# Side-chain preferences of an antibody Fv against a DUF2129 protein

A surface that mixes charged and nonpolar side chains poses a double problem. A binder must cover the nonpolar groups while supplying partners for the charges it takes away from water. The site considered here, on the DUF2129 domain-containing protein of *Fructilactobacillus florum*, is such a surface, with arginines, carboxylates and tyrosines on its strands and aliphatic side chains nearby. All structures and binding changes below are computed, not measured.

Target sequence: MSEIPARTELIIGFLNQRSLRQLAKFGDMRYASLKMHYAIMYVNQADEQQQIEKIKQLRGIKSVAVAPTATLAADFAELNQQLSEDSQLS

Starting Fv: VH: EVQLVESGGGLVQPDGSLRLSCAVSGYSSDDPSFINWIRQTPGKGLEWVASVNIVEIKYYNPSVKGRITISRDGSKNTFYLQMNSLRAEDTAVYYCAKSKQTPYYYWLAVWGQGTLVTVSS VL: DIQLTQSPSSLSASVGDRVTITCRASKSVSFSGRNNLNWYQQKPGRAPKLLIYAASKLQSGVPSRFSGSGSGTHFTLTISSLQPEDFATYYCQQTLSRPYTFGQGTKVEIK

Modelled complex:
């Protein structure tokens, strides 16, 4: 059985759509909230520090945080969407 | 309510080109979800081809990169799949599908009816 | 790429039967306790329809006879009491790593 946790989950704050488009070039974008101005992106674990440094240098990036587990902001956004979309399942 | 309608399928010769269209209604200007092209053949099943969203973030299956281009018509809710150098293995029903995602999960929430592309061999 | 293999490729069953379909991934599709595996149903001449996301979460409007379970590389879809409208082809999909891939499908036929 091959199980490789080769990814790092990043939580990134951005100012506008232009910075979001540039951000997407640096990894696998999982989620973006245009309303709340944050994105979830996977990068290769081997390139984590290099990619974080490059992302921080992009114009319009407010913050970069590593999230090896769920973060409070991402958890709240997911919970709110799930409650609105799947209430009969819970 | 989001609805998707594909068009542009048909019969095409090998090495030819074809442009598929996906007309999307109900797509909010603040929704960064992806419009995806998924193709289906009897032998290979379902295969993701390409994705684009309103912010112009684009992803391609490596198997089609260089031959296939996904795009959006500016402010309109029409999405295109330009297919070049077509081969017999590109014969499939092509669906467009809109994703839904949360910070943790991703699924293909709404699908069109599909459009058939036949590459004669 | 993450390859998904479904078992069986096809099966014949009667109304009322319990049906179990498996999906095995070549690499784990779980990350931080989250399962990136969906199940779709497709009837002839129609597009696929989502049944289950996150391995076990039932989509709105899907009957409770459908359930999903599993983690890592091994997942199951169960139909507790097969109904006439459930004769279809079922696909798993992983969404951990692009390209997002589908299983080859399991056709459920009337016996």
């Amino acid at each position: 059985m091959s199980e490789i946790p080769a990814r790092t989950e990043l939580i990134i704050g951005f100012l506008n759509q232009r910075s979001l488009r540039q951000l997407a070039k640096f990894g696998d974008m999982r989620y973006a909230s245009l309303k709340m101005h944050y994105a979830i992106m996977y990068v290769n674990q081997a390139d984590e520090q290099q990619q974080i440094e490059k992302i921080k240098q992009l114009r319009g990036i407010k913050s970069v945080a590593v999230a090896p587990t769920a973060t409070l902001a991402a958890d709240f956004a997911e919970l709110n969407q799930q409650l609105s979309e799947d209430s009969q399942l819970s | 309510e989001v609805q998707l309608v594909e068009s542009g399928g048909g019969l095409v010769q090998p090495d030819g080109s074809l442009r598929l269209s996906c007309a999307v209604s109900g797509y909010s200007s603040d929704d960064p979800s992806f419009i995806n092209w998924i193709r289906q053949t009897p032998g290979k099943g379902l295969e993701w081809v390409a994705s684009v969203n309103i912010v112009e973030i684009k992803y391609y299956n490596p198997s089609v990169k260089g031959r296939i281009t996904i795009s959006r018509d500016g402010s309109k809710n029409t999405f295109y799949l330009q297919m070049n150098s077509l081969r017999a293995e590109d014969t499939a029903v092509y669906y467009c599908a809109k994703s839904k995602q949360t910070p943790y999960y991703y699924w293909l929430a709404v699908w069109g009816q599909g459009t058939l592309v036949t590459v004669s061999s | 790429d993450i390859q998904l293999t479904q078992s069986p490729s096809s099966l014949s069953a009667s109304v009322g039967d319990r049906v179990t379909i498996t999906c095995r991934a070549s690499k784990s599709v779980s990350f931080s306790g989250r399962n990136n595996l969906n199940w779709y149903q497709q009837k002839p001449g129609r597009a696929p329809k989502l049944l289950i996301y996150a391995a076990s979460k039932l989509q709105s409007g899907v009957p409770s006879r459908f359930s999903g379970s599993g983690s890592g590389t091994h997942f199951t879809l169960t139909i507790s009491s097969l109904q006439p409208e459930d004769f279809a082809t079922y696909y798993c999909q992983q969404t951990l790593s692009r390209p997002y891939t589908f299983g080859q499908g399991t056709k459920v036929e009337i016996k």

Numbering is sequential along each chain and follows no antibody convention. Each variant is made from the baseline, the best design at that point.

## Light-chain CDR3

The first variant is light-chain L96D, where the leucine's backbone hydrogen-bonds to target Arg30. Carrying L96D, the Fv is predicted to be a stronger binder than the starting design, and it becomes the baseline. The aspartate keeps that bond and engages target Arg7 through both its backbone and a salt bridge. Pairing a carboxylate with the positive arginine probably outweighs the loss of a hydrogen bond between light-chain Asn36 and target Arg30.

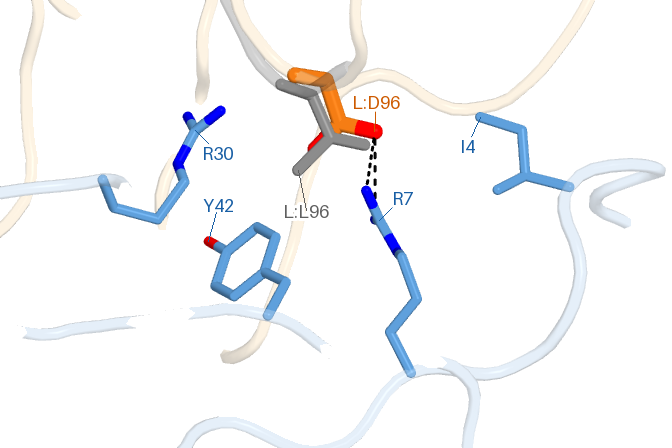
Light-chain L96D is shown with the old side chain in gray, the new one in orange, and target Ile4, Arg7, Arg30 and Tyr42 in blue. These views use one predicted model apiece and draw its polar contacts as dashes; the text follows the consensus of the predictions, so the two can differ.

Light-chain D96P puts proline in place of this partner of target Arg7 and Arg30. On evaluation, the variant is predicted to bind more weakly than the baseline, so the aspartate stays. Proline keeps the backbone bond to target Arg7 but loses the salt bridge, and neither it nor light-chain Tyr100 now bonds to target Arg30. Lost charge and a constrained backbone may both contribute.

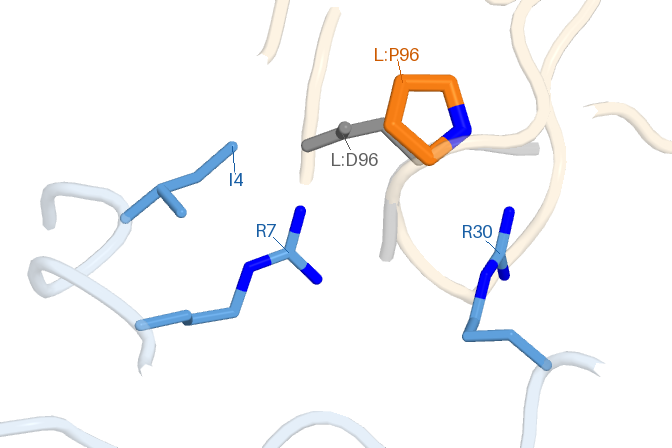
Light-chain D96P is shown with target Ile4, Arg7 and Arg30.

## Heavy-chain CDR3

Heavy-chain Y104L replaces a tyrosine lying against target Ala74 and Glu78. Predicted binding moves in neither direction, and the baseline stands. The leucine rests on target Phe76, while heavy-chain Gln101 gains a hydrogen bond to the backbone of target Arg30. The two arrangements appear to be of similar value.

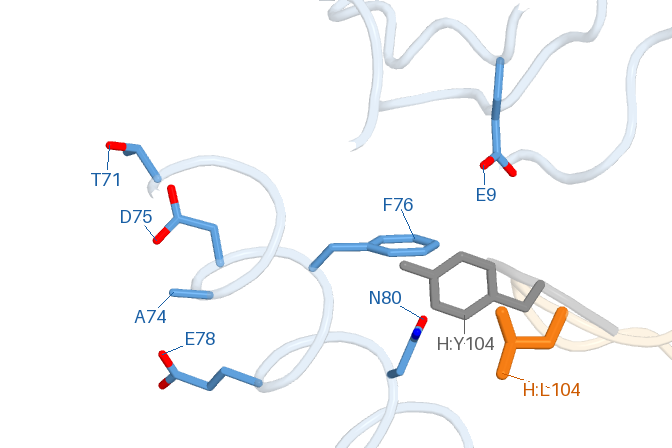
Heavy-chain Y104L is shown with target Ala74, Phe76 and Glu78.

Heavy-chain T102D alters a threonine that grazes target Arg30, Tyr31, Gln81 and Glu85. With it in place, the target is expected to find the Fv an essentially unchanged partner, and the threonine is kept. The pose shifts, the aspartate only brushes target Arg30 and Tyr31, and light-chain Lys27 leaves target Ile4. Without a salt bridge, a carboxylate near an arginine seems to offer little.

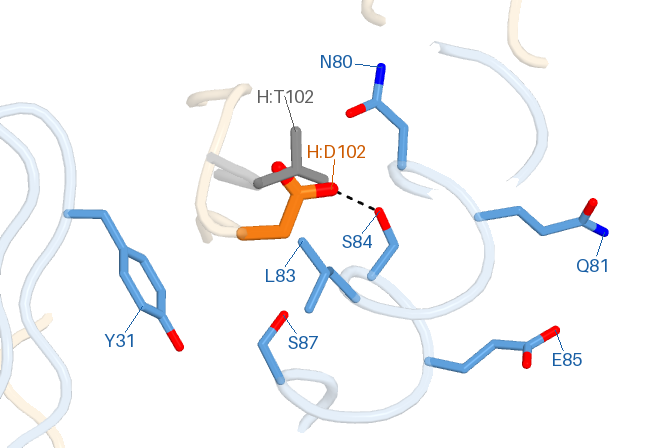
Heavy-chain T102D is shown with target Tyr31, Gln81 and Glu85.

## The light-chain rim

Light-chain S28Q lengthens a CDR1 side chain in marginal contact with target Ile4. Carrying it, the Fv is predicted to be much the same binder as the baseline, which is retained. Glutamine makes the same glancing contact, so its extra reach apparently goes unused.

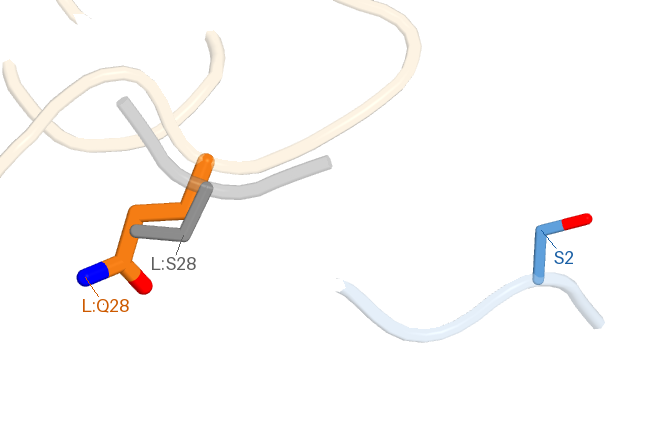
Light-chain S28Q is shown with target Ser2.

Light-chain S60V changes a CDR2 serine with no persistent contact to the target. The variant is computed to bind about as strongly as the baseline and is set aside. Valine also stays unengaged, and a new hydrogen bond from light-chain Ser97 to target Arg7 brings no evident benefit.

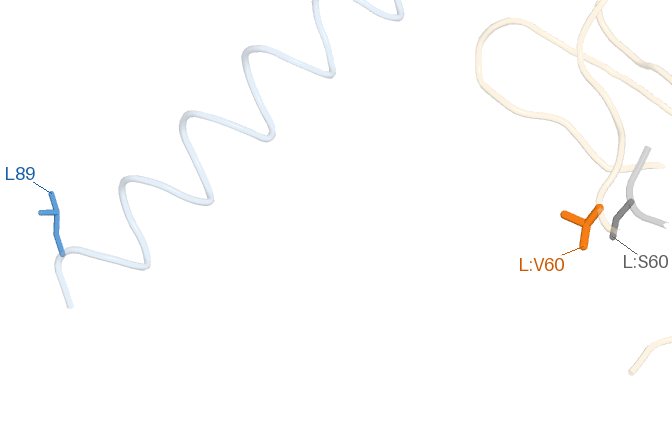
Light-chain S60V is shown with target Leu89.

Light-chain K57S removes a CDR2 lysine that skims target Gln82. Predicted binding stays about level, and the lysine is kept. Serine makes no lasting contact, suggesting that the original one contributes little.

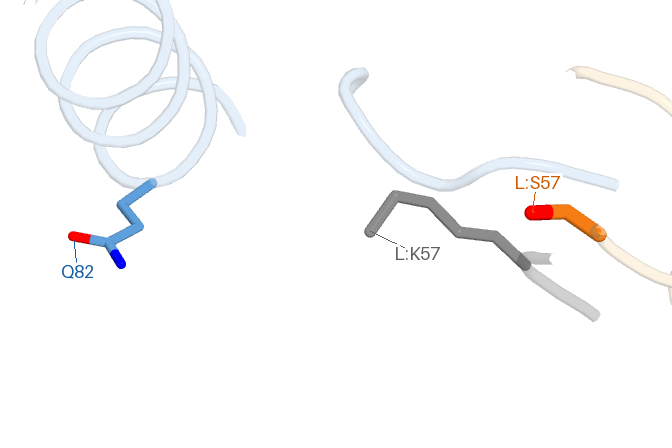
Light-chain K57S is shown with target Gln82.

## The CDR1 and CDR3 loops

The next variant combines heavy-chain K100Q with light-chain S32R/Y100W. Beforehand, heavy-chain Lys100 brushes target Glu85, light-chain Ser32 has no consistent partner, and light-chain Tyr100 hydrogen-bonds to target Arg30. With these replacements, the target is expected to find the Fv a tighter partner, and all three enter the baseline.

Light-chain Arg32 lies against target Glu9, forms a salt bridge with it and hydrogen-bonds to the backbone of target Pro68. The new glutamine is unengaged, and the tryptophan only grazes target Arg30. The long, positive arginine offers a plausible explanation, but the variant does not separate the three contributions.

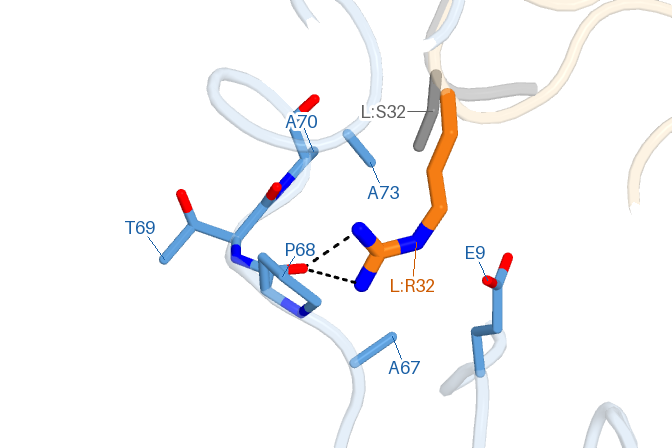
Light-chain S32R is shown with target Glu9, Pro68 and Thr69, with the old binder laid onto the new pose.

Light-chain S28Y places a ring where serine lightly touches target Ile4. Carrying it, the Fv is predicted to be no different a binder, so the serine remains. Tyrosine lies against target Ser2 and Ile4 and makes a backbone-to-backbone hydrogen bond with target Glu3. These contacts may be worth little because chain termini are often mobile.

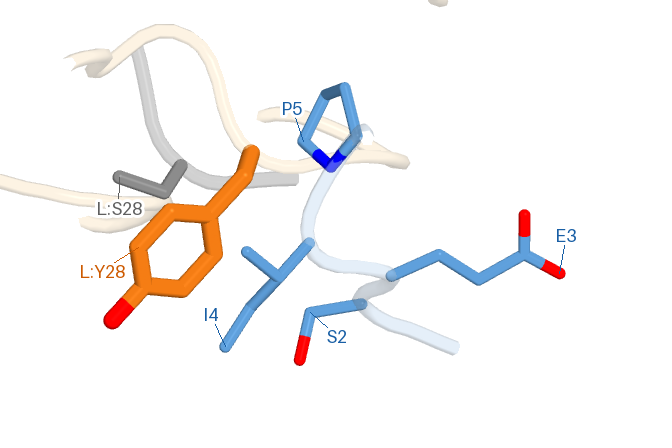
Light-chain S28Y is shown with target Ser2, Glu3, Ile4 and Pro5.

Heavy-chain S29I/T102F comes together with light-chain S97W. Heavy-chain Ser29 has no stable contact, heavy-chain Thr102 skims target Arg30 and Tyr31, and light-chain Ser97 skims target Arg7. The variant is modelled as binding about as strongly as the baseline and is not carried forward. The isoleucine stays free, the phenylalanine grazes target Tyr31, and the tryptophan covers target Pro5 and Arg7. Heavy-chain Tyr104 also gains hydrogen bonds to target Glu9 and Arg30. The added contacts do not explain the flat result.

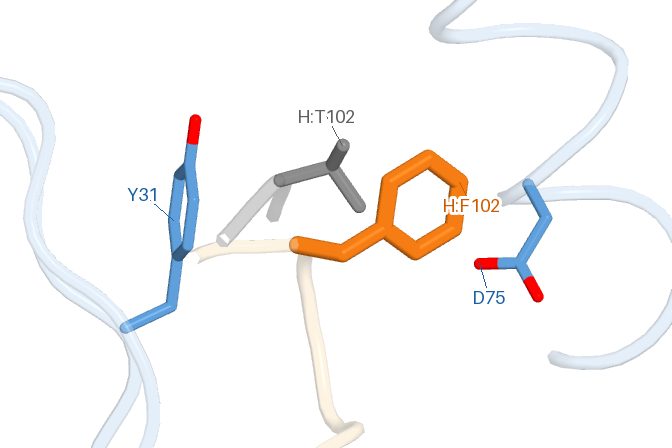
Heavy-chain T102F is shown with target Tyr31 and Asp75.

Heavy-chain Y106I replaces a CDR3 tyrosine that makes no sustained contact with the target. The predicted direction of binding is upward, and the variant becomes the baseline. Isoleucine settles against target Arg30, and heavy-chain Tyr59 gains a hydrogen bond to the backbone of target Gly27. Arginine has a nonpolar stem as well as a charged tip, and a compact branched side chain may fit beside it better than a ring does.

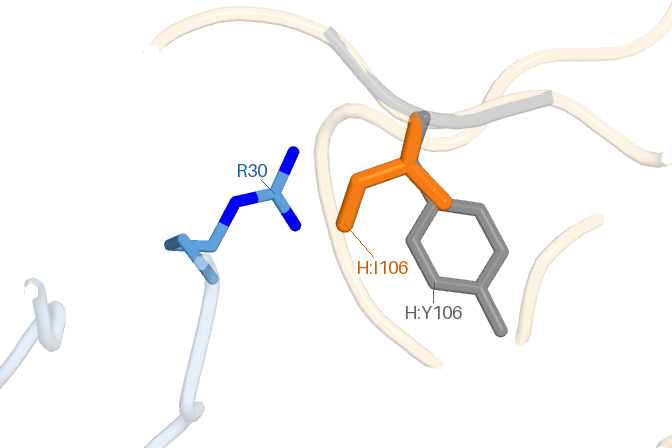
Heavy-chain Y106I is shown with target Arg30.

## The target helix and neighbouring strands

Heavy-chain I57L/I106Q is combined with light-chain R98A. In the baseline, heavy-chain Ile57 rests on helical target residues Leu20, Arg21 and Ala24, heavy-chain Ile106 meets target Arg30, and light-chain Arg98 forms a salt bridge with target Asp28. The target is expected to find this variant a far looser partner, and it is discarded. No reliable pose emerges, so new contacts cannot be described. Lost charge pairing and altered nonpolar packing are both possible causes, and no single replacement can be blamed.

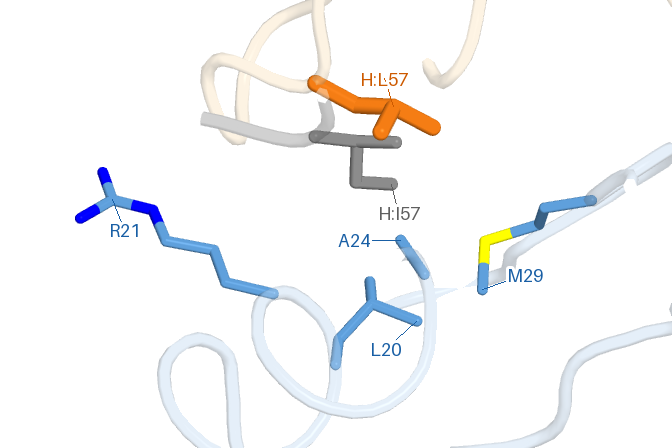
Heavy-chain I57L is shown with target Leu20, Arg21, Ala24 and Met29.

Heavy-chain P32V changes a CDR1 proline seated against target Ala32 and Leu34. Carrying it, the Fv is predicted to be about as good a binder as the baseline, which stands. Valine meets the same residues, so either small nonpolar side chain seems adequate.

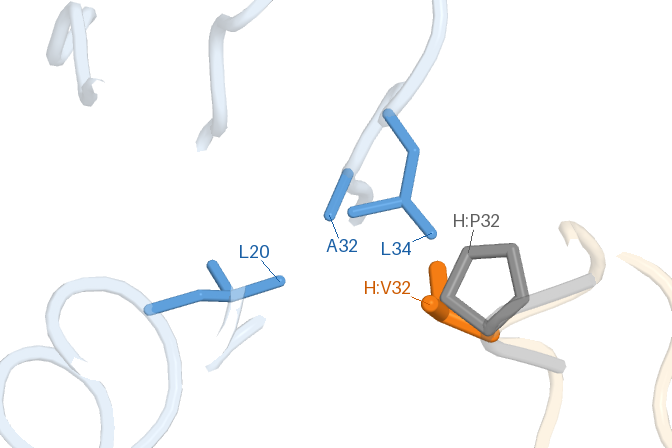
Heavy-chain P32V is shown with target Leu20, Ala32 and Leu34.

Light-chain S97A removes the hydroxyl from a serine at the fringe of target Arg7 and Arg30. The variant is computed to bind about as strongly as the baseline and is not adopted. Alanine brushes target Ile4 and Arg7, and the hydroxyl appears dispensable.

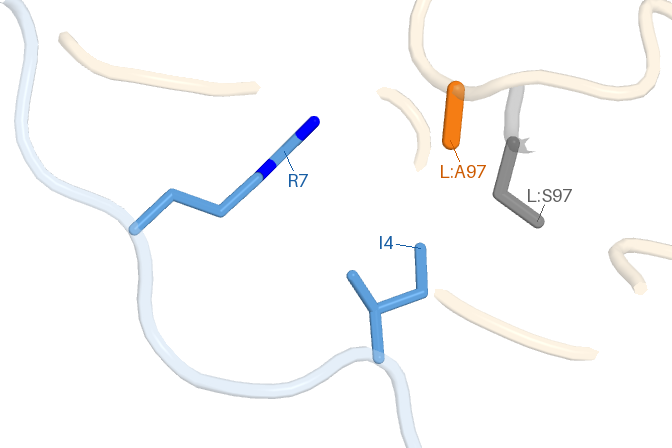
Light-chain S97A is shown with target Ile4 and Arg7.

Heavy-chain P103I replaces a proline resting on target Tyr31 and Ile40. Predicted binding shows no clear movement, and the proline stays. Isoleucine keeps these contacts and reaches target Phe76, while heavy-chain Gln101 trades its bond to the target Arg30 backbone for packing against target Tyr31. The gains and the loss may cancel.

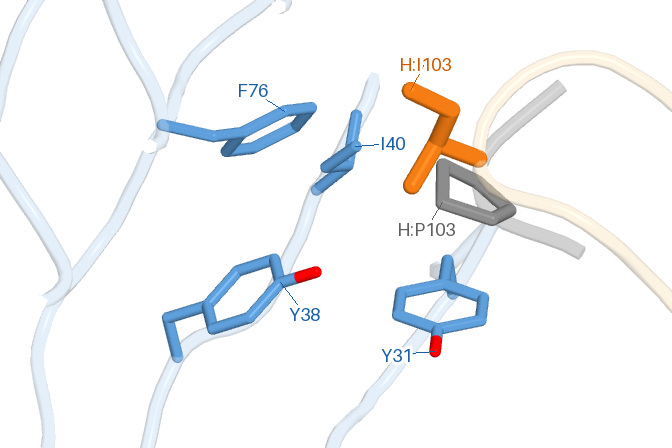
Heavy-chain P103I is shown with target Tyr31, Ile40 and Phe76.

## Light-chain CDR1 and the strand surface

Heavy-chain I35M/Q101L accompanies light-chain R32S. Heavy-chain Ile35 has no regular target contact, heavy-chain Gln101 bonds to the backbone of target Arg30, and light-chain Arg32 engages target Glu9 and Pro68. With these replacements, the target is expected to find the Fv a looser partner, so the baseline is kept. Neither the methionine nor the serine holds a contact, the leucine lies on target Tyr31, and light-chain Phe31 now meets target Glu9. The new packing probably fails to repay the lost salt bridge and hydrogen bonds, although their shares are unresolved.

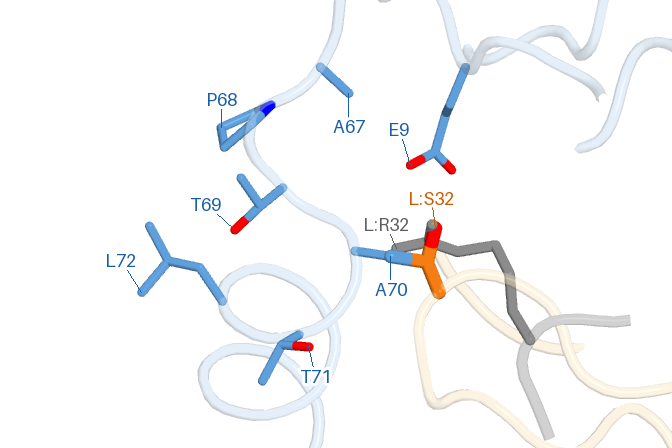
Light-chain R32S is shown with target Glu9, Pro68 and Thr69.

Light-chain F31W/T95Y/R98F changes a phenylalanine lying against target Arg7 and Tyr42, a threonine whose backbone bonds to target Arg30, and the arginine paired with target Asp28. Carrying all three, the Fv is predicted to be a far weaker binder than the baseline, and the variant is dropped. In a shifted pose, the tryptophan meets target Lys56 and Lys62, the new phenylalanine meets target Ile11 and Pro68, and the tyrosine is unengaged. Heavy-chain hydrogen bonds to the target backbone at Gly27 and Arg30 also disappear. Added bulk and lost charge may together disfavor the original fit.

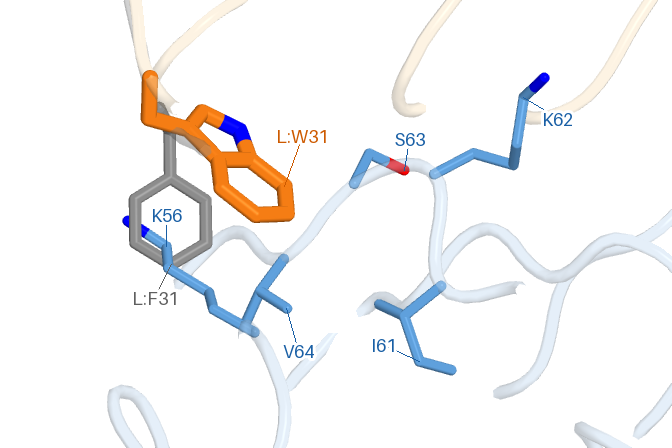
Light-chain F31W is shown with target Lys56 and Lys62, with the old binder laid onto the new pose.

Light-chain F31D exchanges the ring on target Arg7 and Tyr42 for a carboxylate. On evaluation, the variant is predicted to bind more weakly than the baseline, and the phenylalanine is retained. Aspartate forms a salt bridge with target Arg7 and a hydrogen bond with target Tyr42, but the pose shifts. Despite some new contacts elsewhere, heavy-chain Tyr59 and Gln101 lose their bonds to the backbone of target Gly27 and Arg30, respectively. The ring's packing may support the overall pose better than a local ion pair can.

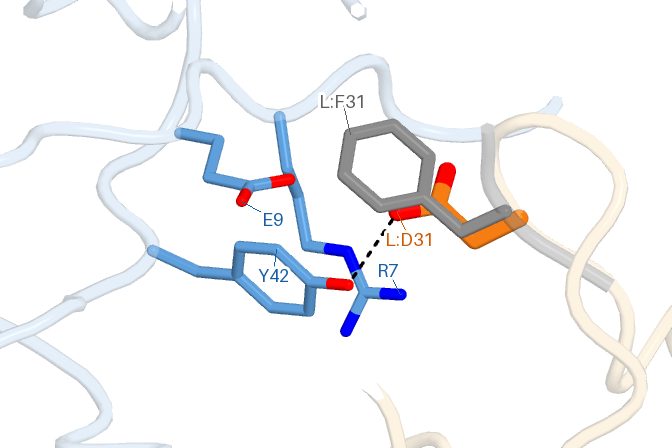
Light-chain F31D is shown with target Arg7, Glu9 and Tyr42.

## The whole interface

The best design carries heavy-chain K100Q/Y106I and light-chain S32R/L96D/Y100W. It is predicted to bind far better than the starting Fv, and its interface is modelled with confidence.

Final Fv: VH: EVQLVESGGGLVQPDGSLRLSCAVSGYSSDDPSFINWIRQTPGKGLEWVASVNIVEIKYYNPSVKGRITISRDGSKNTFYLQMNSLRAEDTAVYYCAKSQQTPYYIWLAVWGQGTLVTVSS VL: DIQLTQSPSSLSASVGDRVTITCRASKSVSFRGRNNLNWYQQKPGRAPKLLIYAASKLQSGVPSRFSGSGSGTHFTLTISSLQPEDFATYYCQQTDSRPWTFGQGTKVEIK

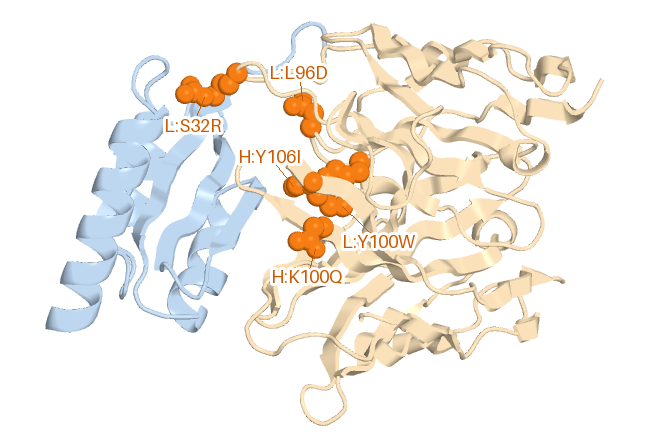
The final complex is shown with the target in pale blue, the binder in pale orange and the side chains that differ from the start as orange spheres.

The predictions favor a light chain that matches the target's charges at particular positions: light-chain Asp96 for target Arg7, light-chain Arg32 and Arg34 for target Glu9, and light-chain Arg98 for target Asp28. Of these, only the aspartate is tested in isolation. Light-chain position 31 favors phenylalanine over aspartate, even beside an arginine.

Around target Arg30, the favored design combines nonpolar packing from heavy-chain Ile106, backbone hydrogen bonds from light-chain Thr95 and Asp96, and a bond from heavy-chain Gln101 to the target backbone. Heavy-chain Tyr59 bonds to the adjacent backbone, while nonpolar heavy-chain Pro32, Val55, Ile57 and Pro103 cover the helix and neighbouring surface. Valine is tolerated at heavy-chain position 32, as is isoleucine at 103.

Extra contacts at the rim bring no clear predicted gain. The predictions favor keeping the central salt bridges and backbone bonds, and avoiding proline at light-chain position 96 or combined replacements that strip out charge partners or crowd the light-chain loops with large rings.